Designing a minibinder against a PIN domain protein

A surface that mixes oily side chains with amides and charges asks two things of a binder: it must cover the nonpolar groups closely, and it must compensate any polar group that it cuts off from water. This site, a largely helical face of a PIN domain-containing protein from Candidatus Roizmanbacteria, posed that problem for a 91-residue minibinder. All structures and changes in binding described here were predicted by computation, and none was observed experimentally.

Target sequence: MKKILIDTDILINYSHGYNKELVGLLERQENNKIQLYINPIITAEFLNDKKLKNKNQSINIEEFLSLFSTANVNKETGIIAGKLLRENQIPFLADAFIAATGLQFGLELYTNNRKHFKNIKELRLFTP

Starting binder sequence: MKPIGESFLLAFMTFLRYPRVRRADREYLERVIEEVRENFAGDEEVLELLERIERFDEENADKELSDDEYEDAAELYRAYKEAVRRVRARQ

At the start, the binder's first helix lay against the target's Y14, F64 and L67, its second reached G17 and V23, and its fourth met Q57 and E63. Each trial made a pair of mutations in the running best, initially this design, and was compared with it.

Trial 1 combined L10Y and R22A. The binder's L10, in the first helix, packed against the target's E63, F64 and L67, while R22, in the second, had no lasting contact. The variant was predicted to bind much more weakly and could not be placed reliably on the target. A rigid, hydroxyl-bearing ring may have fitted the leucine's space poorly.

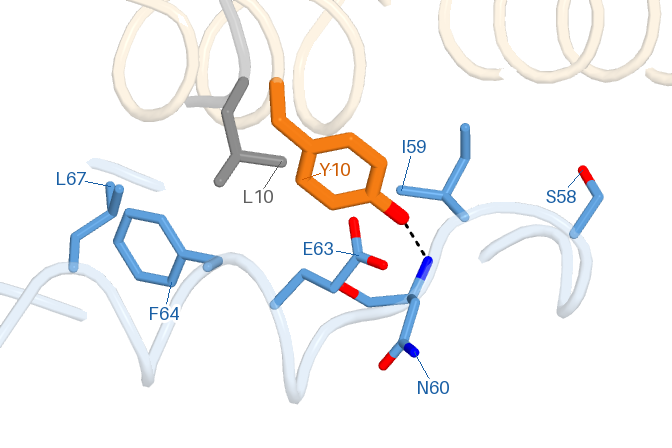
L10Y beside the target's E63, F64 and L67, with the old side chain gray, the new one orange and target residues blue. The close-ups each come from a single predicted structure, whose polar contacts are dashed; the text follows the consensus of the predictions, so the two can differ.

Trial 2 made I4P, in the opening loop, and D25Y, in the second helix. The old isoleucine grazed the target's E30, and the aspartate its Y14 and V23. Much tighter binding was predicted, and this became the running best. The proline's contact remained marginal, but the tyrosine packed against the target's Y14, G17, N19 and V23 and hydrogen-bonded to the backbone of Y14 and N19. It probably supplied the gain by covering nonpolar surface while satisfying backbone groups, although it was not tested alone.

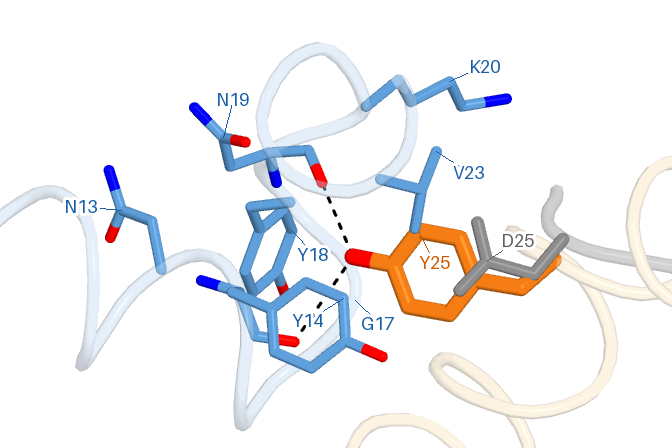
D25Y among the target's Y14, G17, N19 and V23.

Trial 3 paired Y18S with R20A. The binder's loop residue Y18 brushed the target's S15, K51 and K55, and its R20, in the second helix, rested on the target's H16, G17 and Y18. This design was predicted to bind more weakly. The serine made no steady contact and the alanine hardly reached H16 and G17, so shortening both side chains probably uncovered useful surface.

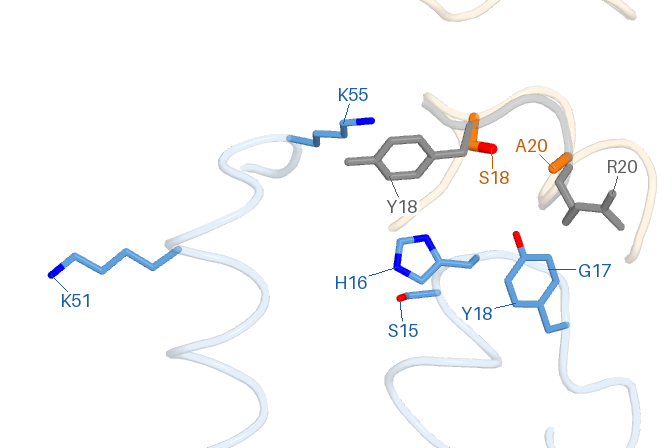
R20A and Y18S near the target's S15, H16, G17 and Y18.

Trial 4 tried S7L and Y18H. In the first helix, S7 hydrogen-bonded to the target's E30 through both side chain and backbone, whereas the binder's Y18 made only its glancing contacts. The prediction was for much weaker binding. The leucine packed on the target's Q29, E30 and L67 without those bonds, and the histidine only skimmed its Q57. Extra packing was likely a poor trade for a hydroxyl beside a carboxylate.

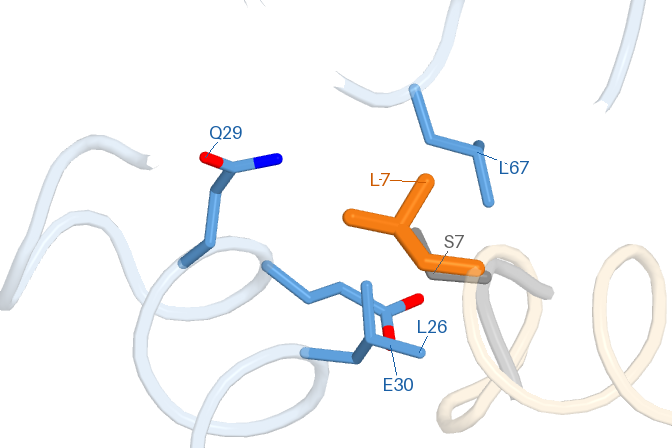
S7L with the target's L26, Q29, E30 and L67.

Trial 5 brought together L10F and Y28Q. The leucine sat against the target's E63, F64 and L67, and the tyrosine, in the second helix, packed on its V23 and hydrogen-bonded to its E27. The pair was predicted to bind much more weakly, and no dependable pose emerged. Either adding a ring at 10 or removing one at 28 could have upset the fit.

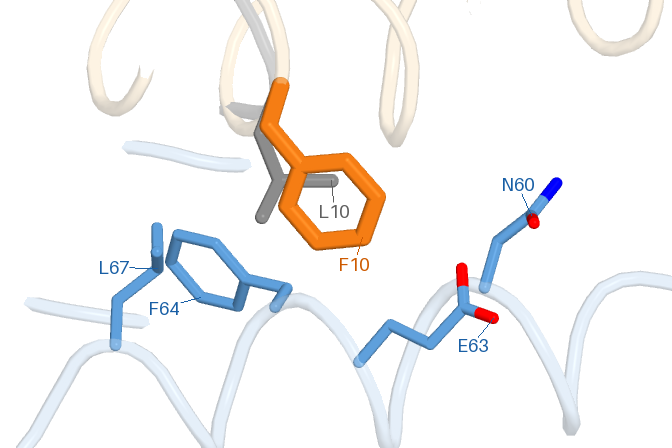
L10F next to the target's N60, E63, F64 and L67.

Trial 6 introduced G5K and F15I. The backbone of G5, in the opening loop, hydrogen-bonded to the target's E30, while F15, in the first helix, nestled among the target's Y14, S15, F46, I61 and F64. Predicted binding was much weaker, and the placement was too uncertain to assign contacts. Isoleucine probably could not fill that aromatic pocket, and losing a flexible glycine may have added strain.

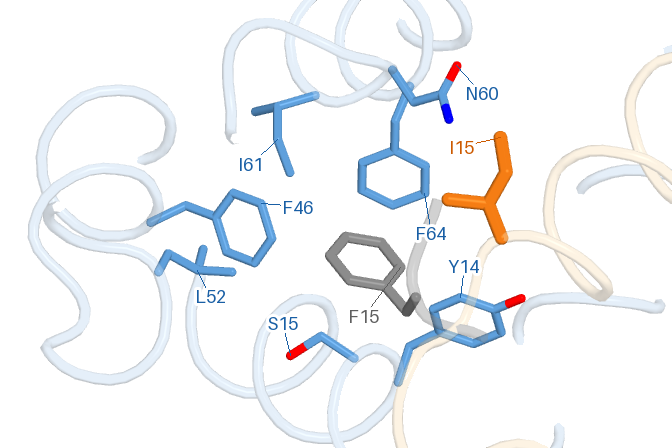
F15I, laid onto the earlier design's pose, among the target's Y14, F46, I61 and F64.

Trial 7 changed the fourth helix with E71D and A74S. The glutamate lay just within reach of the target's N56 and I59, and the alanine packed on I59. The variant was predicted to bind more tightly and became the running best. The aspartate hydrogen-bonded to the target's N54 and N56, while the serine lightly touched its N60, which gained hydrogen bonds from the binder's Y70 and R78. Short polar side chains seemed to let this helix settle against the target's amides.

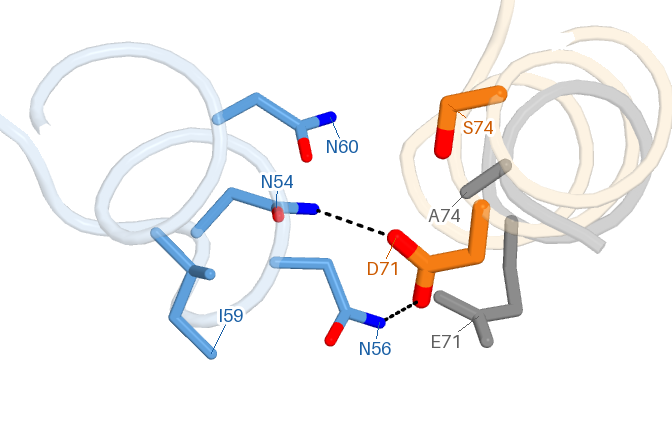
E71D and A74S facing the target's N54, N56, I59 and N60.

Trial 8 combined A11V and Y18H. In the first helix, A11 packed on the target's Y14 and F64 and hydrogen-bonded to Y14 through its backbone; the binder's Y18 only grazed the target's S15. Much weaker binding was predicted. The valine kept the packing but lost the bond, and the histidine had no steady contact. A branched side chain may have held the helix away, although Y18H had now appeared in two large losses.

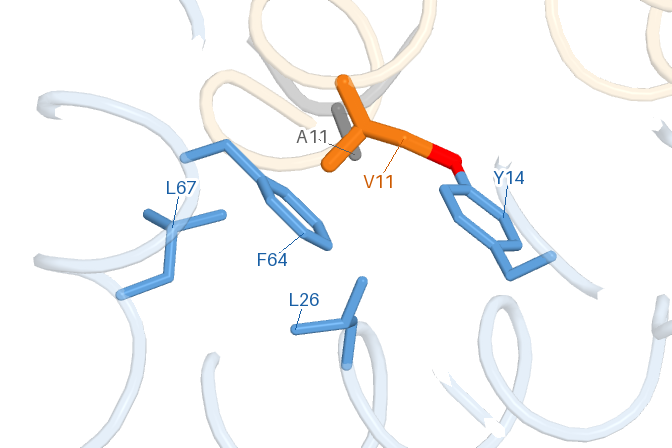
A11V against the target's Y14, L26, F64 and L67.

Trial 9 made E6V and L10F in the first helix, where the backbone of E6 bonded to the target's E30 and L10 packed on its E63, F64 and L67. This design was predicted to bind much more weakly. The valine scarcely met E30, the phenylalanine only brushed E63, and the binder's T14 lost a backbone bond to the target's Q57. The ring apparently failed to replace the leucine's packing.

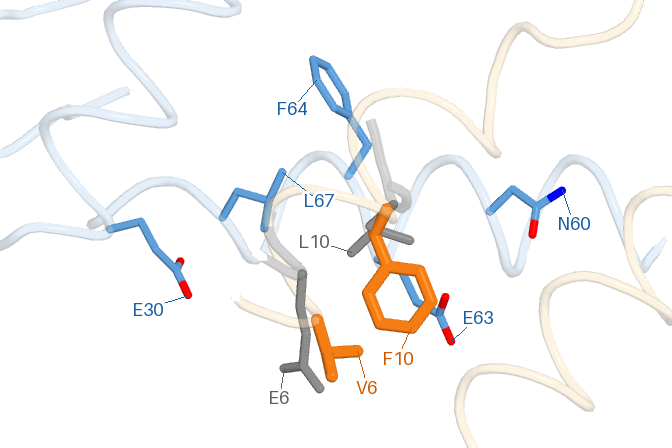
L10F and E6V with the target's E30, E63, F64 and L67.

Trial 10 altered the second helix with A24E and Y25F. The alanine lay on the target's G17; the tyrosine packed on its Y14, G17, K20 and V23 and bonded to the backbone of Y14 and N19. The prediction was for much weaker binding. The glutamate formed a salt bridge with the target's K20, but both positions left G17, and the phenylalanine lacked the backbone bonds. An exposed ion pair probably could not make up for that close fit.

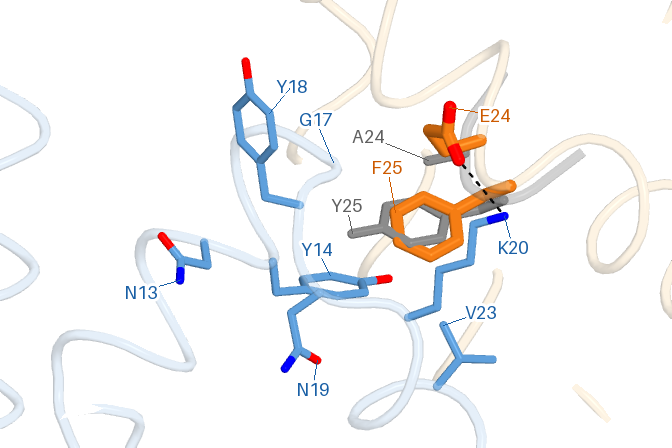
Y25F and A24E beside the target's Y14, G17, N19, K20 and V23.

Trial 11 paired E6D with R88L. The glutamate's backbone bonded to the target's E30, and the arginine, in the fourth helix, had no regular contact. The variant was predicted to bind more tightly and became the running best. The aspartate hardly touched E30 and the leucine stayed clear of the target, but the binder's K2 gained a hydrogen bond to E30's backbone and its S7 one to the side chain. Aspartate often stabilizes the start of a helix and may have positioned these neighbors, though the mutated residues' own contacts did not explain the gain.

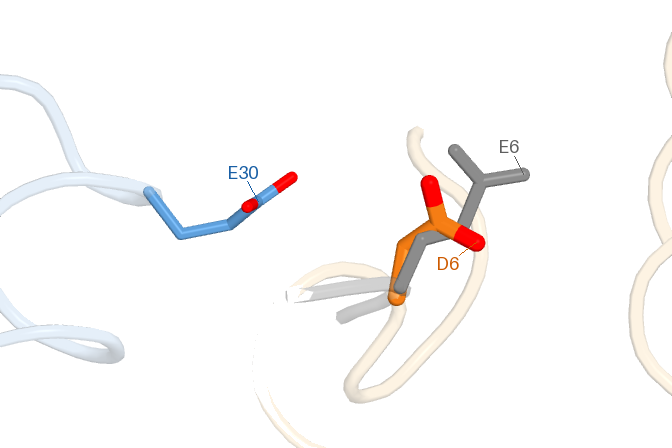
E6D near the target's E30.

Trial 12 tried Y28W and D71P. The tyrosine covered the target's V23 and G24, and the aspartate packed on and hydrogen-bonded to its N56. Predicted binding was weaker. The tryptophan retained only V23, and the proline touched N56 without bonding. Proline also lacks the backbone NH that a helix uses, which may have contributed, since the binder's nearby D67 lost its bond to the target's N54.

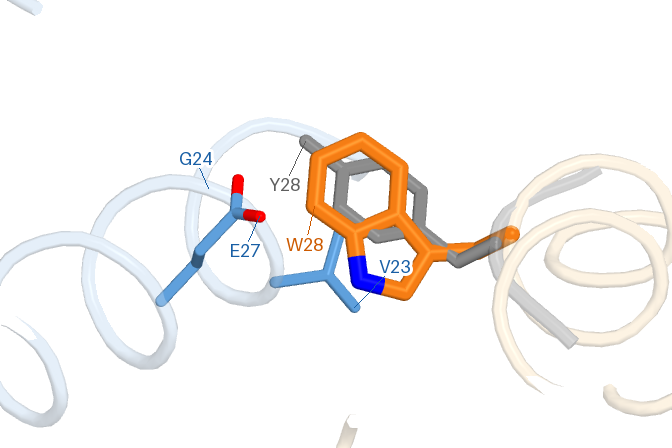
Y28W by the target's V23, G24 and E27.

Trial 13 introduced F15L and Y70L. The phenylalanine occupied its pocket, and the tyrosine, in the fourth helix, packed on the target's Q57 and bonded to its N60. The pair was predicted to bind much more weakly. L15 kept the target's Y14 and S15 but missed F46, I61 and F64, while L70 merely skimmed Q57. The binder's A11, F12 and T14 also lost backbone bonds, suggesting that the first helix had loosened.

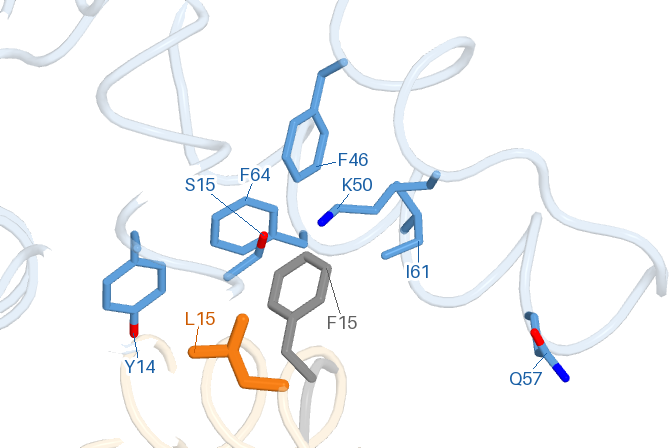
F15L with the target's Y14, S15, F46, I61 and F64.

Trial 14 combined A11I and D71E, replacing the alanine against the target's Y14 and F64 and the aspartate bonded to its N56. Much weaker binding was predicted. The isoleucine additionally reached the target's L26 and L67, yet the backbone bonds from binder positions 11 and 12 to Y14 disappeared, and the glutamate found no steady partner. Like valine, isoleucine probably propped the helix away, while glutamate seemed too long for the bond to N56.

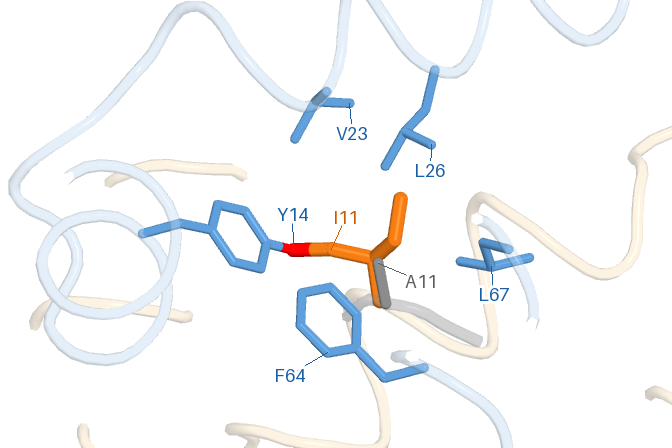
A11I among the target's Y14, L26, F64 and L67.

Trial 15 made F12W and Y28I. In the first helix, F12 bonded through its backbone to the target's Y14, and the binder's Y28 lay over the target's V23 and G24. This variant was predicted to bind much more weakly. The tryptophan barely met Y14, the binder's A11 lost its bond there too, and the isoleucine touched only V23. The bulky indole may have displaced the helix, while isoleucine, like tryptophan before it, left G24 uncovered.

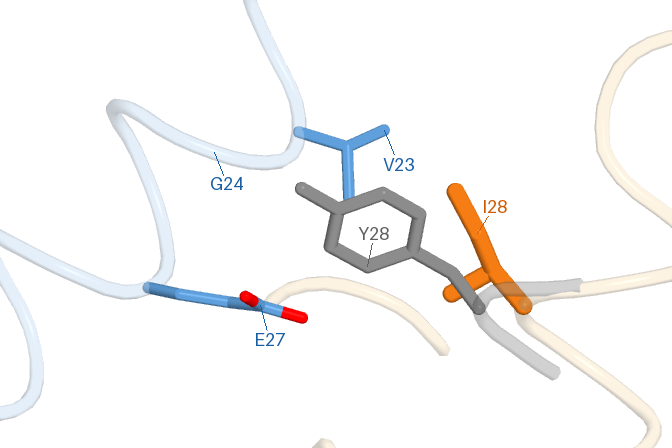
Y28I opposite the target's V23, G24 and E27.

Trial 16 replaced two arginines, through R20E and R78Y. R20 rested on the target's G17 and Y18, while R78, in the fourth helix, hydrogen-bonded to its N60 and formed a salt bridge with its E63. Predicted binding was much weaker. The glutamate only grazed the target's H16, and the tyrosine bonded to N60 and E63 but offered no positive charge. Lost reach at 20, as with alanine, and the missing ion pair were both plausible causes.

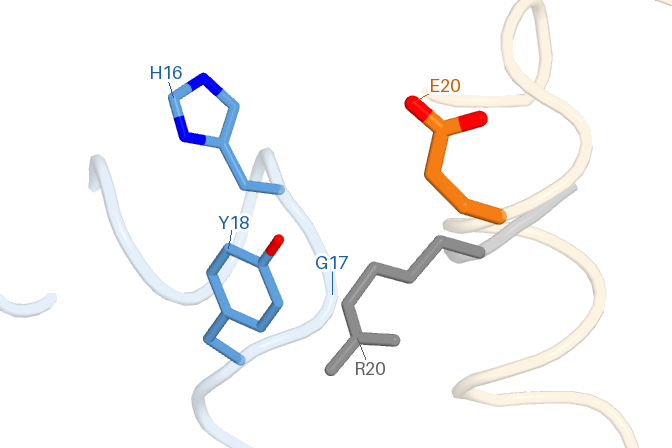
R20E near the target's H16, G17 and Y18.

Trial 17 paired F15H with R17I. The phenylalanine filled the pocket beside the target's F46, I61 and F64, and the arginine, in a loop, brushed its N54 and Q57. The design was predicted to bind much more weakly. The isoleucine packed on Q57, but the histidine kept only the target's Y14, and the binder's A11, F12 and T14 again lost backbone bonds. A smaller, polar ring evidently suited this pocket poorly, as leucine had.

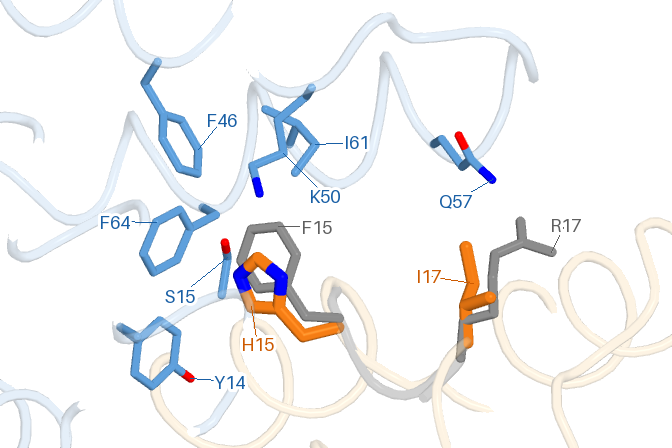
F15H with the target's Y14, F46, I61 and F64, and R17I by its Q57.

Trial 18 tried S7D and M13F in the first helix. The serine bonded to the target's E30 and packed on its L67, and the methionine just touched its N60. Weaker binding was predicted. The phenylalanine's contact stayed marginal, while the aspartate placed a negative charge next to E30, and the binder's K2 lost its bond there. Repulsion in place of a hydrogen bond was the likely cost.

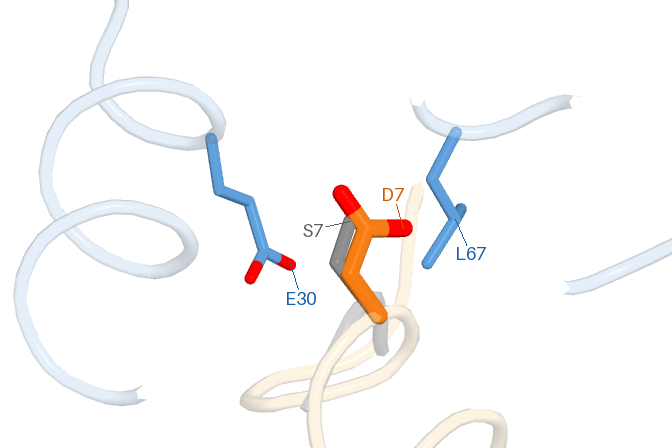
S7D beside the target's E30 and L67.

Trial 19 combined L10F and F12Y. The leucine packed on the target's E63, F64 and L67, and the backbone of F12 bonded to its Y14. The variant was predicted to bind more weakly. The tyrosine preserved that bond, whereas the new phenylalanine kept E63 and F64 but lost L67. This pointed again to a poor fit for rings at 10, although the size of the loss varied with the accompanying mutation and background.

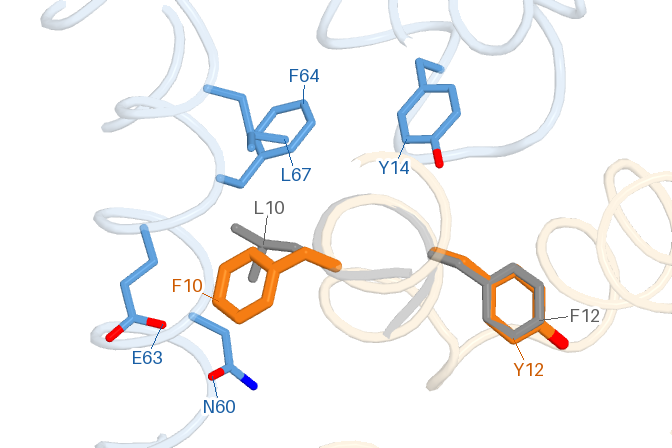
L10F and F12Y with the target's Y14, E63, F64 and L67.

The best design overall came from trial 11 and carried I4P, E6D, D25Y, E71D, A74S and R88L. It was predicted to bind much more tightly than the start, with a confidently modelled interface.

Final binder sequence: MKPPGDSFLLAFMTFLRYPRVRRAYREYLERVIEEVRENFAGDEEVLELLERIERFDEENADKELSDDEYDDASELYRAYKEAVRRVLARQ

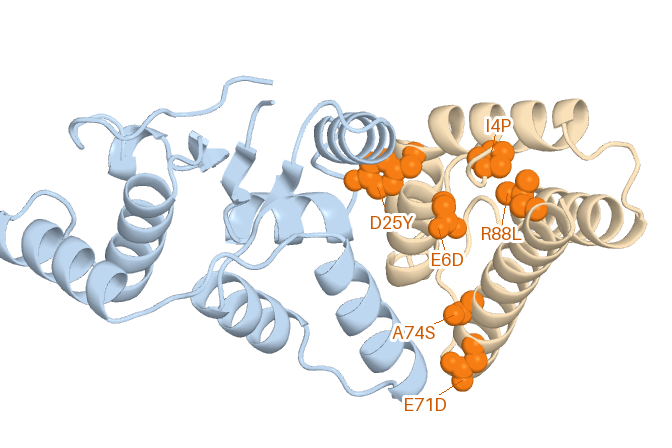
The final complex, with the target pale blue, the binder pale orange and side chains that differ from the start as orange spheres.

Because mutations came in pairs, the preferences at single positions were inferences. At the core, the predictions favored phenylalanine at binder position 15 for the target's Y14, F46, I61 and F64, leucine at 10 against its F64 and L67, and alanine at 11, small enough to let the backbone bond to its Y14. In the second helix they favored tyrosine at 25, offering both a ring and a hydroxyl, with arginine at 20 and alanine at 24 over the target's G17, and tyrosine at 28 over its V23 and G24.

Around that core, they favored polar groups of the right length: serine at 7 for the target's E30, next to aspartate at 6; aspartate at 71 for its N56; tyrosine at 70 and serine at 74 for its N60; and arginine at 78 for its E63. They argued against rings at 10, branched side chains at 11, tryptophan at 12, smaller residues at 15, negative charge at 7, and added packing that came at the expense of a well-placed hydrogen bond.